Antibody variants against Snaclec 3

The target is Snaclec 3 from Sistrurus catenatus edwardsii.

Target sequence: DCPSGWSSYEGHCYKPFNEPKNWDDAERFCLEQAKGGHLVSIESSEEADFVAQLVANNVRRGISYIWIGLRVQGEEKQCSTKWSDGSSVNYENWIEALSKTCLGLEQDTNHKWVNIYCGEINPFVCKA

Starting antibody Fv, numbered sequentially along each chain: VH: QVQLVQSGAEVKKPGASVKVSCKASGYTFTDYLLHWVRQAPGQGLEWMGYINPEDGETKYHQNFKDRVTMTRDTSISTAYMELSRLRSDDTAVYYCARQLEYSPNYFAFMYWGQGTTVTVSS VL: DIVMSQSPSSLSASVGDRVTITCKSSQSDDDDFDYYIFVAWYQQKPGKSPKLLIYWNDRRASGVPDRFSGSGSGTDFTLTISSLQPEDFATYYCQQGFLSATFGQGTKLEIK

The two are predicted to dock like this:
């Protein structure tokens, strides 16, 4: 049985939270809210549909992103390297790529997964 | 430490334009939206819009969108707000402001420039 | 546009008083559920930039004394100063901060 205010699905408990947090704070918050709590993992299309419906019913329209429990390895900035001619890399011109390593659901695309800056504050879904 | 330093006071005639600068330091300039807020003498605060310094995308409040242009120069960590076709009721202090935490959806302004007084008089 | 209506417009009080300033949003009915307005509160002294006191309805910003507290839900929000100090005489603004920013007209708090 799920705690009050949590939704049950296939042996797990889920709850969206509208107070926005960055990814790390949201993950920590989920651990504090329930035994075994984490930001939501989505392991099937059926679970994705359930989470999408849960988000649609509980998260304010106009919100761009909702955190999920996935981040890619290698959030680090590019390590110091040298150009092939031996000069040091001192100027960098990345398209935001190395800072968007956390994932969320994008409301405008029917909850497709997108890469997001981990420091951005967003609502989130916990799963326990 | 986060700091927003604005250009100095301006006196303009009606019909002219003004361009206010806001130089940011103490954080990665492209990581946060930069907002502009004005305050007419003896009046409250009026949000004008923002620029995303990373890609230059802007959002303007409806009241200003025909006259305001916000730009930035990332090489010197500086944002600009230009207001054209000035009227006497554009006399105000203009502030740049940065959000407490980055969000495209939730705006609370922790860091403010010192303000730039723009006086429009005939 | 959301309108934020503050009351009172001005208030006279003595050091040590408890004061309450209220803010009401004109929120449209397009919020469906347990959604609420995200409100911030600012203090401004003459000639100075606004200073963030409260965000997200009831979160105190870093460095803000604990005599300042925010509360509210739905369309009604309050800022409370539990024991007024001499440095608290200023103008106070509420602000809704979802997708845009809209400020209340301000409340001037004066020494009696």
């Amino acid at each position: 049985d799920c705690p009050s205010g949590w939704s049950s699905y296939e042996g797990h408990c889920y709850k969206p939270f509208n107070e926005p947090k960055n990814w790390d704070d949201a993950e920590r918050f989920c651990l504090e809210q329930a035994k075994g709590g984490h930001l939501v993992s989505i392991e099937s299309s059926e679970e994705a549909d359930f989470v999408a419906q849960l988000v649609a019913n509980n998260v304010r329209r106009g919100i761009s992103y909702i955190w999920i429990g996935l981040r890619v390895q290698g959030e680090e900035k590019q390590c110091s390297t040298k150009w092939s001619d031996g000069s040091s890399v001192n100027y960098e011109n990345w398209i935001e790529a190395l800072s968007k390593t956390c994932l969320g659901l994008e409301q405008d695309t029917n909850h497709k997964w997108v890469n997001i800056y981990c420091g951005e504050i967003n609502p989130f879904v916990c799963k326990a | 430490q986060v700091q927003l330093v604005q250009s100095g006071a301006e006196v303009k005639k009606p019909g002219a334009s003004v361009k206010v600068s806001c130089k940011a330091s103490g954080y990665t300039f492209t990581d946060y939206l930069l907002h502009w807020v004005r305050q007419a003498p003896g009046q409250g605060l009026e949000w004008m819009g923002y620029i995303n310094p990373e890609d230059g995308e802007t959002k303007y409040h409806q009241n200003f969108k025909d006259r305001v242009t916000m730009t930035r120069d990332t090489s010197i960590s500086t944002a600009y707000m230009e207001l054209s076709r000035l009227r006497s009721d554009d006399t105000a202090v203009y502030y740049c402001a940065r959000q407490l935490e980055y969000s495209p959806n939730y705006f609370a302004f922790m860091y403010w420039g010192q303000g730039t007084t723009v006086t429009v008089s005939s | 546009d959301i309108v934020m209506s503050q009351s009172p417009s001005s208030l006279s009080a003595s050091v040590g008083d408890r004061v309450t300033i209220t803010c009401k949003s004109s929120q449209s009915d397009d919020d469906d559920f347990d959604y609420y307005i995200f409100v911030a509160w600012y203090q401004q002294k003459p000639g100075k930039s606004p200073k963030l006191l409260i965000y997200w309805n009831d979160r105190r910003a870093s460095g803000v004394p604990d005599r300042f507290s925010g509360s509210g839900s739905g369309t009604d929000f309050t800022l409370t100063i539990s024991s007024l100090q001499p440095e608290d005489f200023a103008t106070y603004y509420c602000q809704q901060g979802f997708l845009s920013a809209t400020f209340g007209q301000g409340t001037k708090l004066e020494i009696k």

All structures and binding outcomes here are computed predictions, and none has been tested by experiment.

The first variant pairs light-chain Tyr35Trp in CDR-L1 with light-chain Arg59Tyr in CDR-L2, and is predicted to diminish binding. In the starting design, Tyr35 rests against target Arg60 and Arg59 forms a salt bridge with target Glu19. The variant yields no reliable model of the complex, so its contacts are unknown. Removing the positive charge opposite Glu19 is a plausible cost, though the bulkier tryptophan could also be responsible. The starting design remains the incumbent, the best design so far and the basis for the next variant.

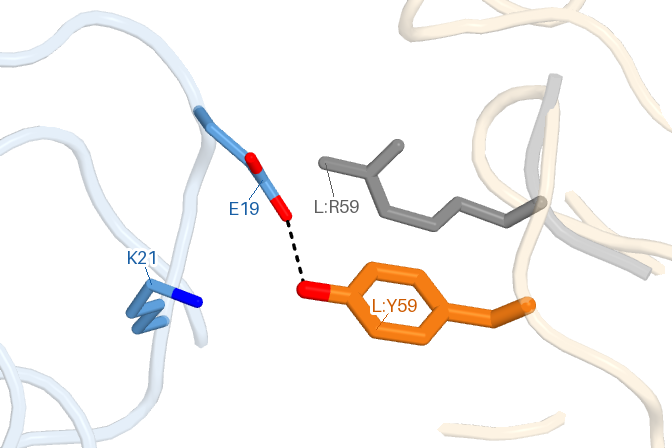
Light-chain Arg59Tyr beside target Glu19 and Lys21, with the old side chain in gray, the new one in orange and target residues in blue. Each close-up shows one of several predicted models, with close polar atoms joined by dashes; some don't hold up in repeat predictions, and the text doesn't count them.

Light-chain Phe98Leu, in CDR-L3, is predicted to boost binding. The phenylalanine lies across target Arg60, Gly62 and Ile63, whereas the leucine touches only Ile63. Other contacts appear, however: light-chain Leu99 meets target Arg60, light-chain Phe38 meets target Asn18, and heavy-chain Tyr106 reaches target Pro123. A smaller hydrophobic side chain may let its neighbors settle closer while still suiting the isoleucine opposite. This variant becomes the incumbent.

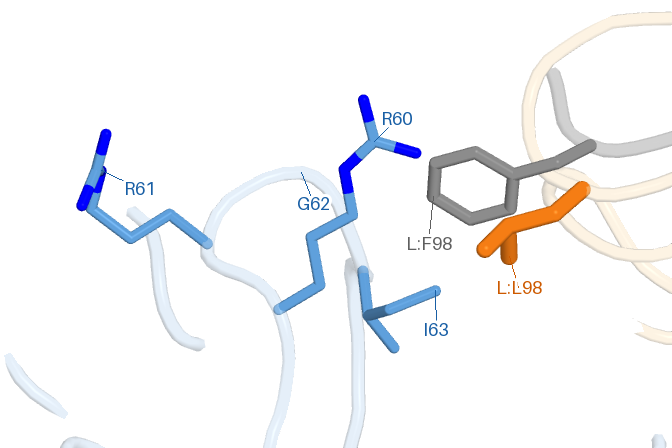
Light-chain Phe98Leu with target Arg60, Arg61, Gly62 and Ile63.

With light-chain Tyr36Arg, in CDR-L1, predicted binding diminishes. The tyrosine sits against target Asn18, while the arginine instead forms a salt bridge with target Glu19, and the antibody shifts on the target. Glu19 already has a partner in light-chain Arg59 in the incumbent, so another positive charge may not repay the loss of the aromatic ring. Tyr36 stays.

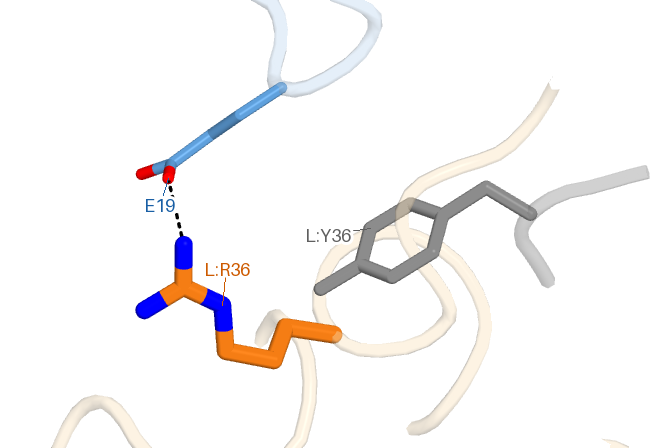
Light-chain Tyr36Arg near target Glu19, with the previous antibody overlaid on the new pose.

Combining heavy-chain Ser103Trp in CDR-H3 with light-chain Phe38Tyr in CDR-L1 is predicted to diminish binding sharply. Ser103 touches target Ile121, and the tryptophan extends that contact over Gly119 and Glu120. Phe38 lies along target Asn18, Glu19 and Pro20, while the tyrosine contacts Pro20 and Ile121 and hydrogen bonds to the Pro20 backbone.

Locally this looks attractive, but the antibody moves. Despite some new contacts elsewhere, heavy-chain Tyr102 loses its backbone hydrogen bond with target Ile121, and heavy-chain Glu101 and Pro104 come away from target Ile121 and Glu120, respectively. Disturbing CDR-H3 probably outweighs the gains, although the effects of the two mutations cannot be separated. Neither is kept.

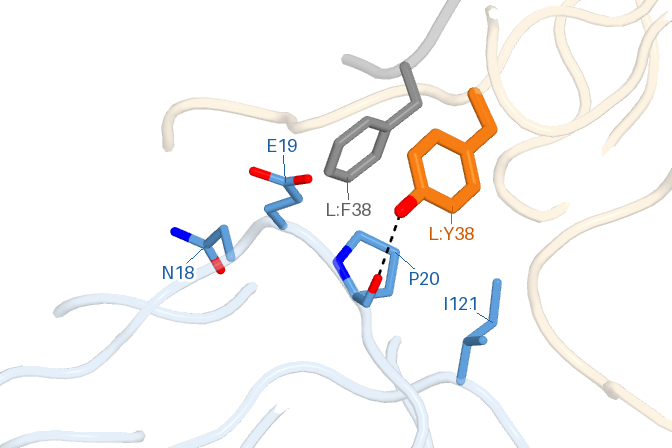
Light-chain Phe38Tyr with target Asn18, Glu19, Pro20 and Ile121.

In CDR-H3, heavy-chain Asn105Asp is predicted to boost binding. Both residues nestle against target Ile63 and hydrogen bond to the backbone and side chain of target Ser64. Elsewhere, light-chain Trp56 gains contact with target Pro20. The unchanged local contacts do not explain the improvement, but a charged carboxylate may accept those hydrogen bonds more strongly than a similarly shaped amide. Asp105 joins the incumbent.

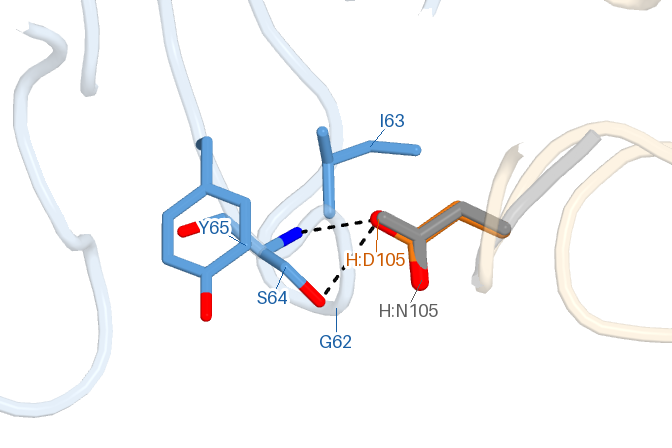
Heavy-chain Asn105Asp with target Gly62, Ile63, Ser64 and Tyr65.

The variant carrying heavy-chain Tyr102Lys, in the same loop, is expected to diminish binding. The tyrosine leans on target Glu120, and its backbone hydrogen bonds with that of target Ile121. The lysine trades these for a salt bridge to target Glu96 and contact with target Tyr117. Meanwhile, heavy-chain Glu101, Ser103 and Pro104 lose their hold on the Glu120 and Ile121 stretch, and heavy-chain Asp31 ends up near the like-charged Glu96. The salt bridge seems to come at the expense of the loop's overall fit, and the incumbent stands.

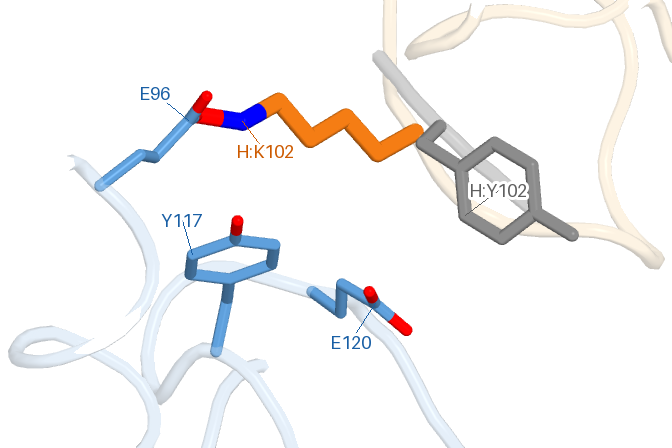
Heavy-chain Tyr102Lys with target Glu96, Tyr117 and Glu120, the previous antibody overlaid on the new pose.

Together, light-chain Phe33Ile in CDR-L1 and light-chain Arg59Lys in CDR-L2 are predicted to boost binding. Phe33 only grazes target Arg61, and the isoleucine has no consistent contact. Lys59 preserves the salt bridge to target Glu19 without the arginine's close approach to the positively charged target Lys21. Relief of that repulsion is a reasonable explanation, but neither mutation is tested alone. Both pass into the incumbent.

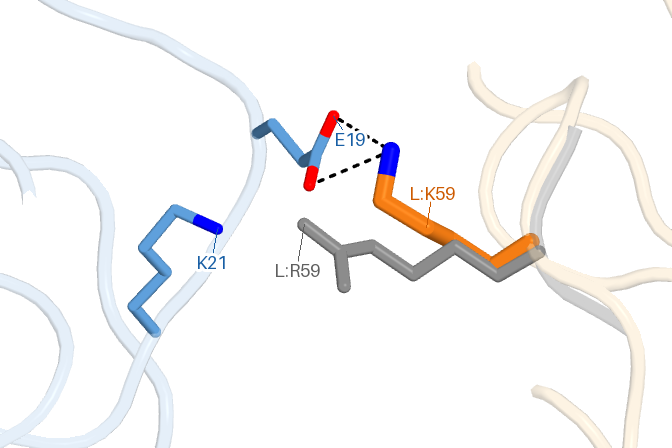
Light-chain Arg59Lys with target Glu19 and Lys21.

Heavy-chain Pro104Thr, in CDR-H3, leaves predicted binding essentially unchanged. The proline contacts target Glu120, while the threonine just brushes target Ser64. Heavy-chain Tyr106 loses its hydrogen bond to the backbone of target Asn18 but gains contact with target Ile121, and heavy-chain Tyr102 and light-chain Phe38 pick up target Tyr117 and Pro20, respectively. These changes may roughly cancel, suggesting that the proline ring is not essential. The incumbent keeps Pro104.

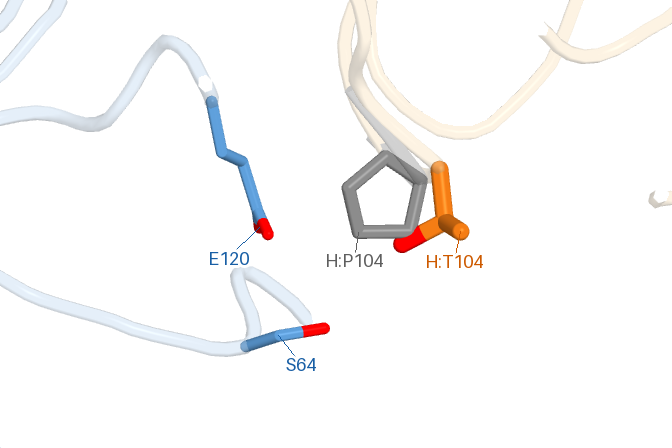
Heavy-chain Pro104Thr with target Ser64 and Glu120.

One position earlier, heavy-chain Ser103Arg is predicted to diminish binding greatly. The serine's contact with target Ile121 disappears, and the arginine only skims target Glu120 despite their opposite charges. The antibody shifts, heavy-chain Glu101 leaves Ile121, and heavy-chain Tyr102 loses both its Glu120 contact and its backbone hydrogen bond. Taken with the tryptophan variant, this suggests that position 103 needs to be small for the loop to seat closely. Ser103 is retained.

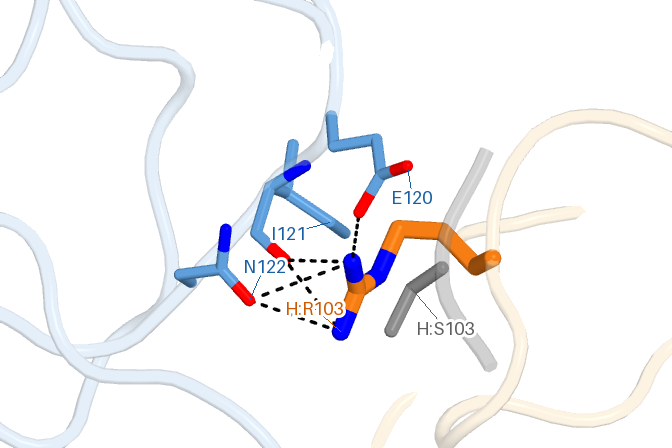
Heavy-chain Ser103Arg with target Glu120, Ile121 and Asn122.

For heavy-chain Asp105Ile, the prediction is strongly diminished binding. No dependable arrangement of the complex emerges, so there are no new contacts to inspect. An isoleucine side chain cannot reproduce the aspartate's hydrogen bonds to target Ser64, which probably matters more than any hydrophobic match with target Ile63. The mutation is dropped.

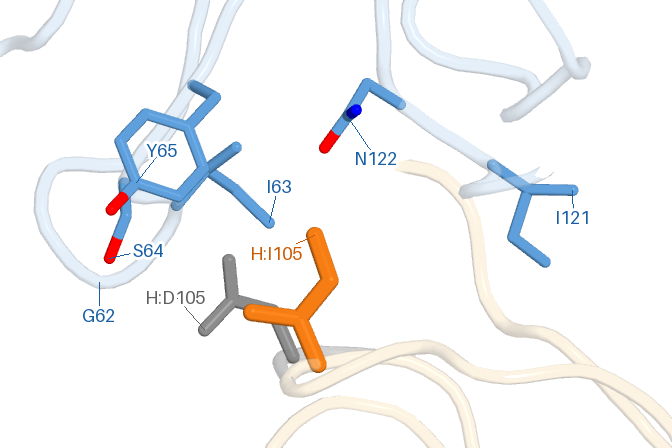
Heavy-chain Asp105Ile with target Gly62 through Tyr65, Ile121 and Asn122.

Heavy-chain Tyr106Leu, also in CDR-H3, is predicted to diminish binding. The tyrosine spans target Pro20, Ile63 and Pro123 and hydrogen bonds to the backbone of target Asn18. Leucine keeps only Pro20 and Ile63. Nearby, light-chain Phe38 exchanges target Asn18 and Glu19 for Pro20 and Ile63, and light-chain Leu99 loses target Arg60. Hydrophobicity alone appears insufficient at a site that also uses tyrosine's reach and hydroxyl group. Tyr106 remains in the incumbent.

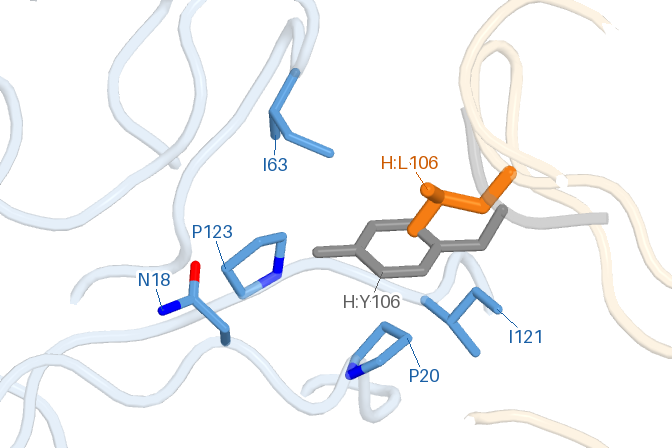
Heavy-chain Tyr106Leu with target Asn18, Pro20, Ile63, Ile121 and Pro123.

Heavy-chain Asp105Asn restores the starting residue, and predicted binding diminishes. Once again, the contacts with target Ile63 and Ser64 are the same. Farther away, heavy-chain Tyr106 loses its hydrogen bond to target Asn18 and light-chain Trp56 leaves target Pro20, although light-chain Asp58 also escapes the like charge of target Glu19. The comparison favors aspartate in both directions, so it stays.

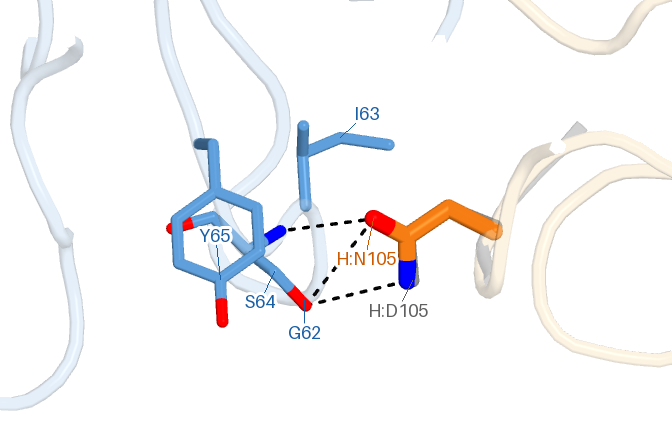
Heavy-chain Asp105Asn with target Gly62, Ile63, Ser64 and Tyr65.

The CDR-H3 mutation heavy-chain Glu101Leu is predicted to diminish binding. The glutamate rests against target Ile121, which might seem a natural partner for leucine, yet the leucine finds no lasting contact. The antibody repositions, losing the backbone hydrogen bond of heavy-chain Tyr102 and the contacts of heavy-chain Ser103 and Pro104 with target Ile121 and Glu120. Glutamate may help maintain the loop's shape, though the contacts do not show how. The incumbent is unchanged.

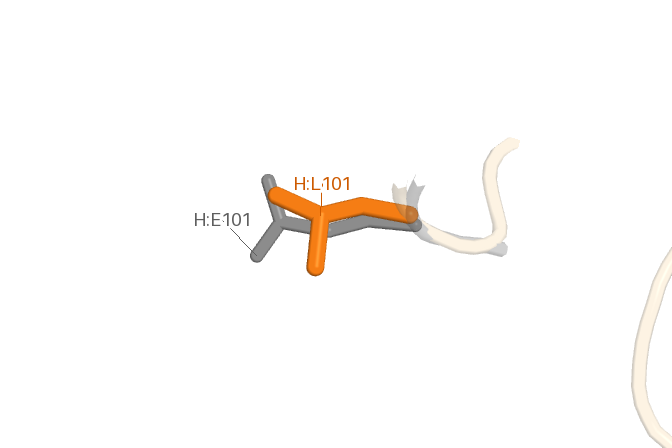
Heavy-chain Glu101Leu, with the previous antibody overlaid on the new pose and no target residue near enough to draw.

With heavy-chain Asp105Val, binding is predicted to diminish steeply. Where aspartate engages target Ile63 and Ser64, valine makes no stable contact. Heavy-chain Tyr106 also loses its hydrogen bond to target Asn18, and light-chain Leu99 parts from target Ile63. New contacts with target Ile121 and Pro20 apparently do not compensate. As with isoleucine, a branched nonpolar side chain seems poorly suited to this hydrogen bonding site, and the mutation is not kept.

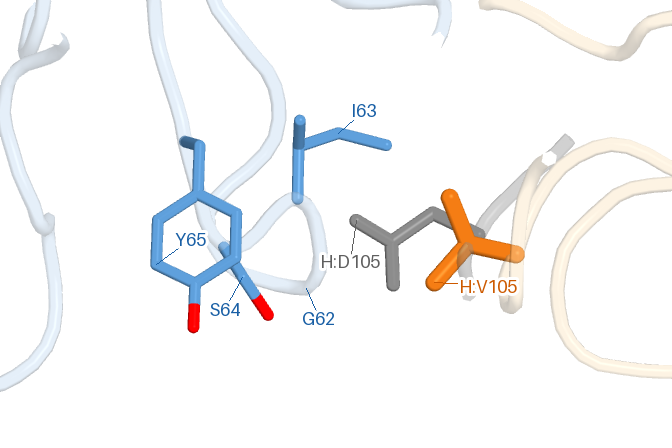
Heavy-chain Asp105Val with target Gly62, Ile63, Ser64 and Tyr65.

The best design overall carries heavy-chain Asn105Asp and light-chain Phe33Ile, Arg59Lys and Phe98Leu. Its interface is modelled with confidence, and its predicted binding is far better than that of the start.

Final sequence: VH: QVQLVQSGAEVKKPGASVKVSCKASGYTFTDYLLHWVRQAPGQGLEWMGYINPEDGETKYHQNFKDRVTMTRDTSISTAYMELSRLRSDDTAVYYCARQLEYSPDYFAFMYWGQGTTVTVSS VL: DIVMSQSPSSLSASVGDRVTITCKSSQSDDDDIDYYIFVAWYQQKPGKSPKLLIYWNDKRASGVPDRFSGSGSGTDFTLTISSLQPEDFATYYCQQGLLSATFGQGTKLEIK

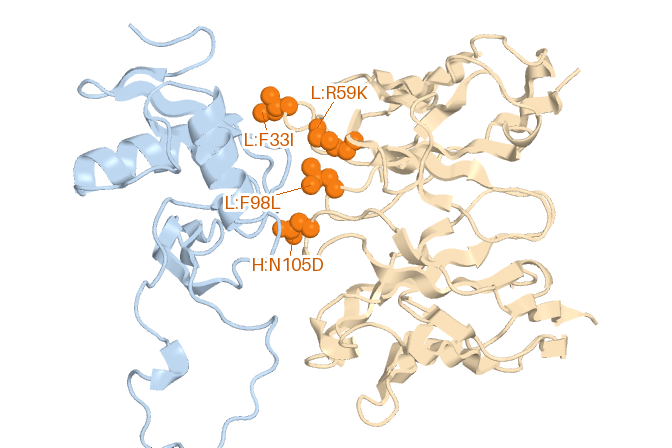
The whole final complex, with the target in pale blue, the antibody in pale orange and side chains that differ from the start as orange spheres.

Against this target, the predictions favor a heavy-chain CDR-H3 seated along target Glu120 and Ile121, with a backbone hydrogen bond to Ile121. That arrangement does best with heavy-chain Glu101, Tyr102 and a small Ser103, while position 104 accepts proline or threonine. Heavy-chain position 105 prefers a short hydrogen bond acceptor for target Ser64, with aspartate ahead of asparagine. Heavy-chain position 106 prefers a tyrosine that links the target's Asn18 backbone to its hydrophobic Pro20, Ile63 and Pro123.

In the favored light-chain arrangement, the aromatic Tyr36, Phe38 and Trp56 cover target Asn18 through Pro20, with Tyr36 also holding target Arg60. Light-chain Leu98 and Leu99 meet target Ile63, and light-chain Lys59 pairs with target Glu19 while staying clear of target Lys21. The predictions argue against bulk at heavy-chain 103, branched nonpolar residues at heavy-chain 101 and 105, and trading a well-placed tyrosine for a new salt bridge.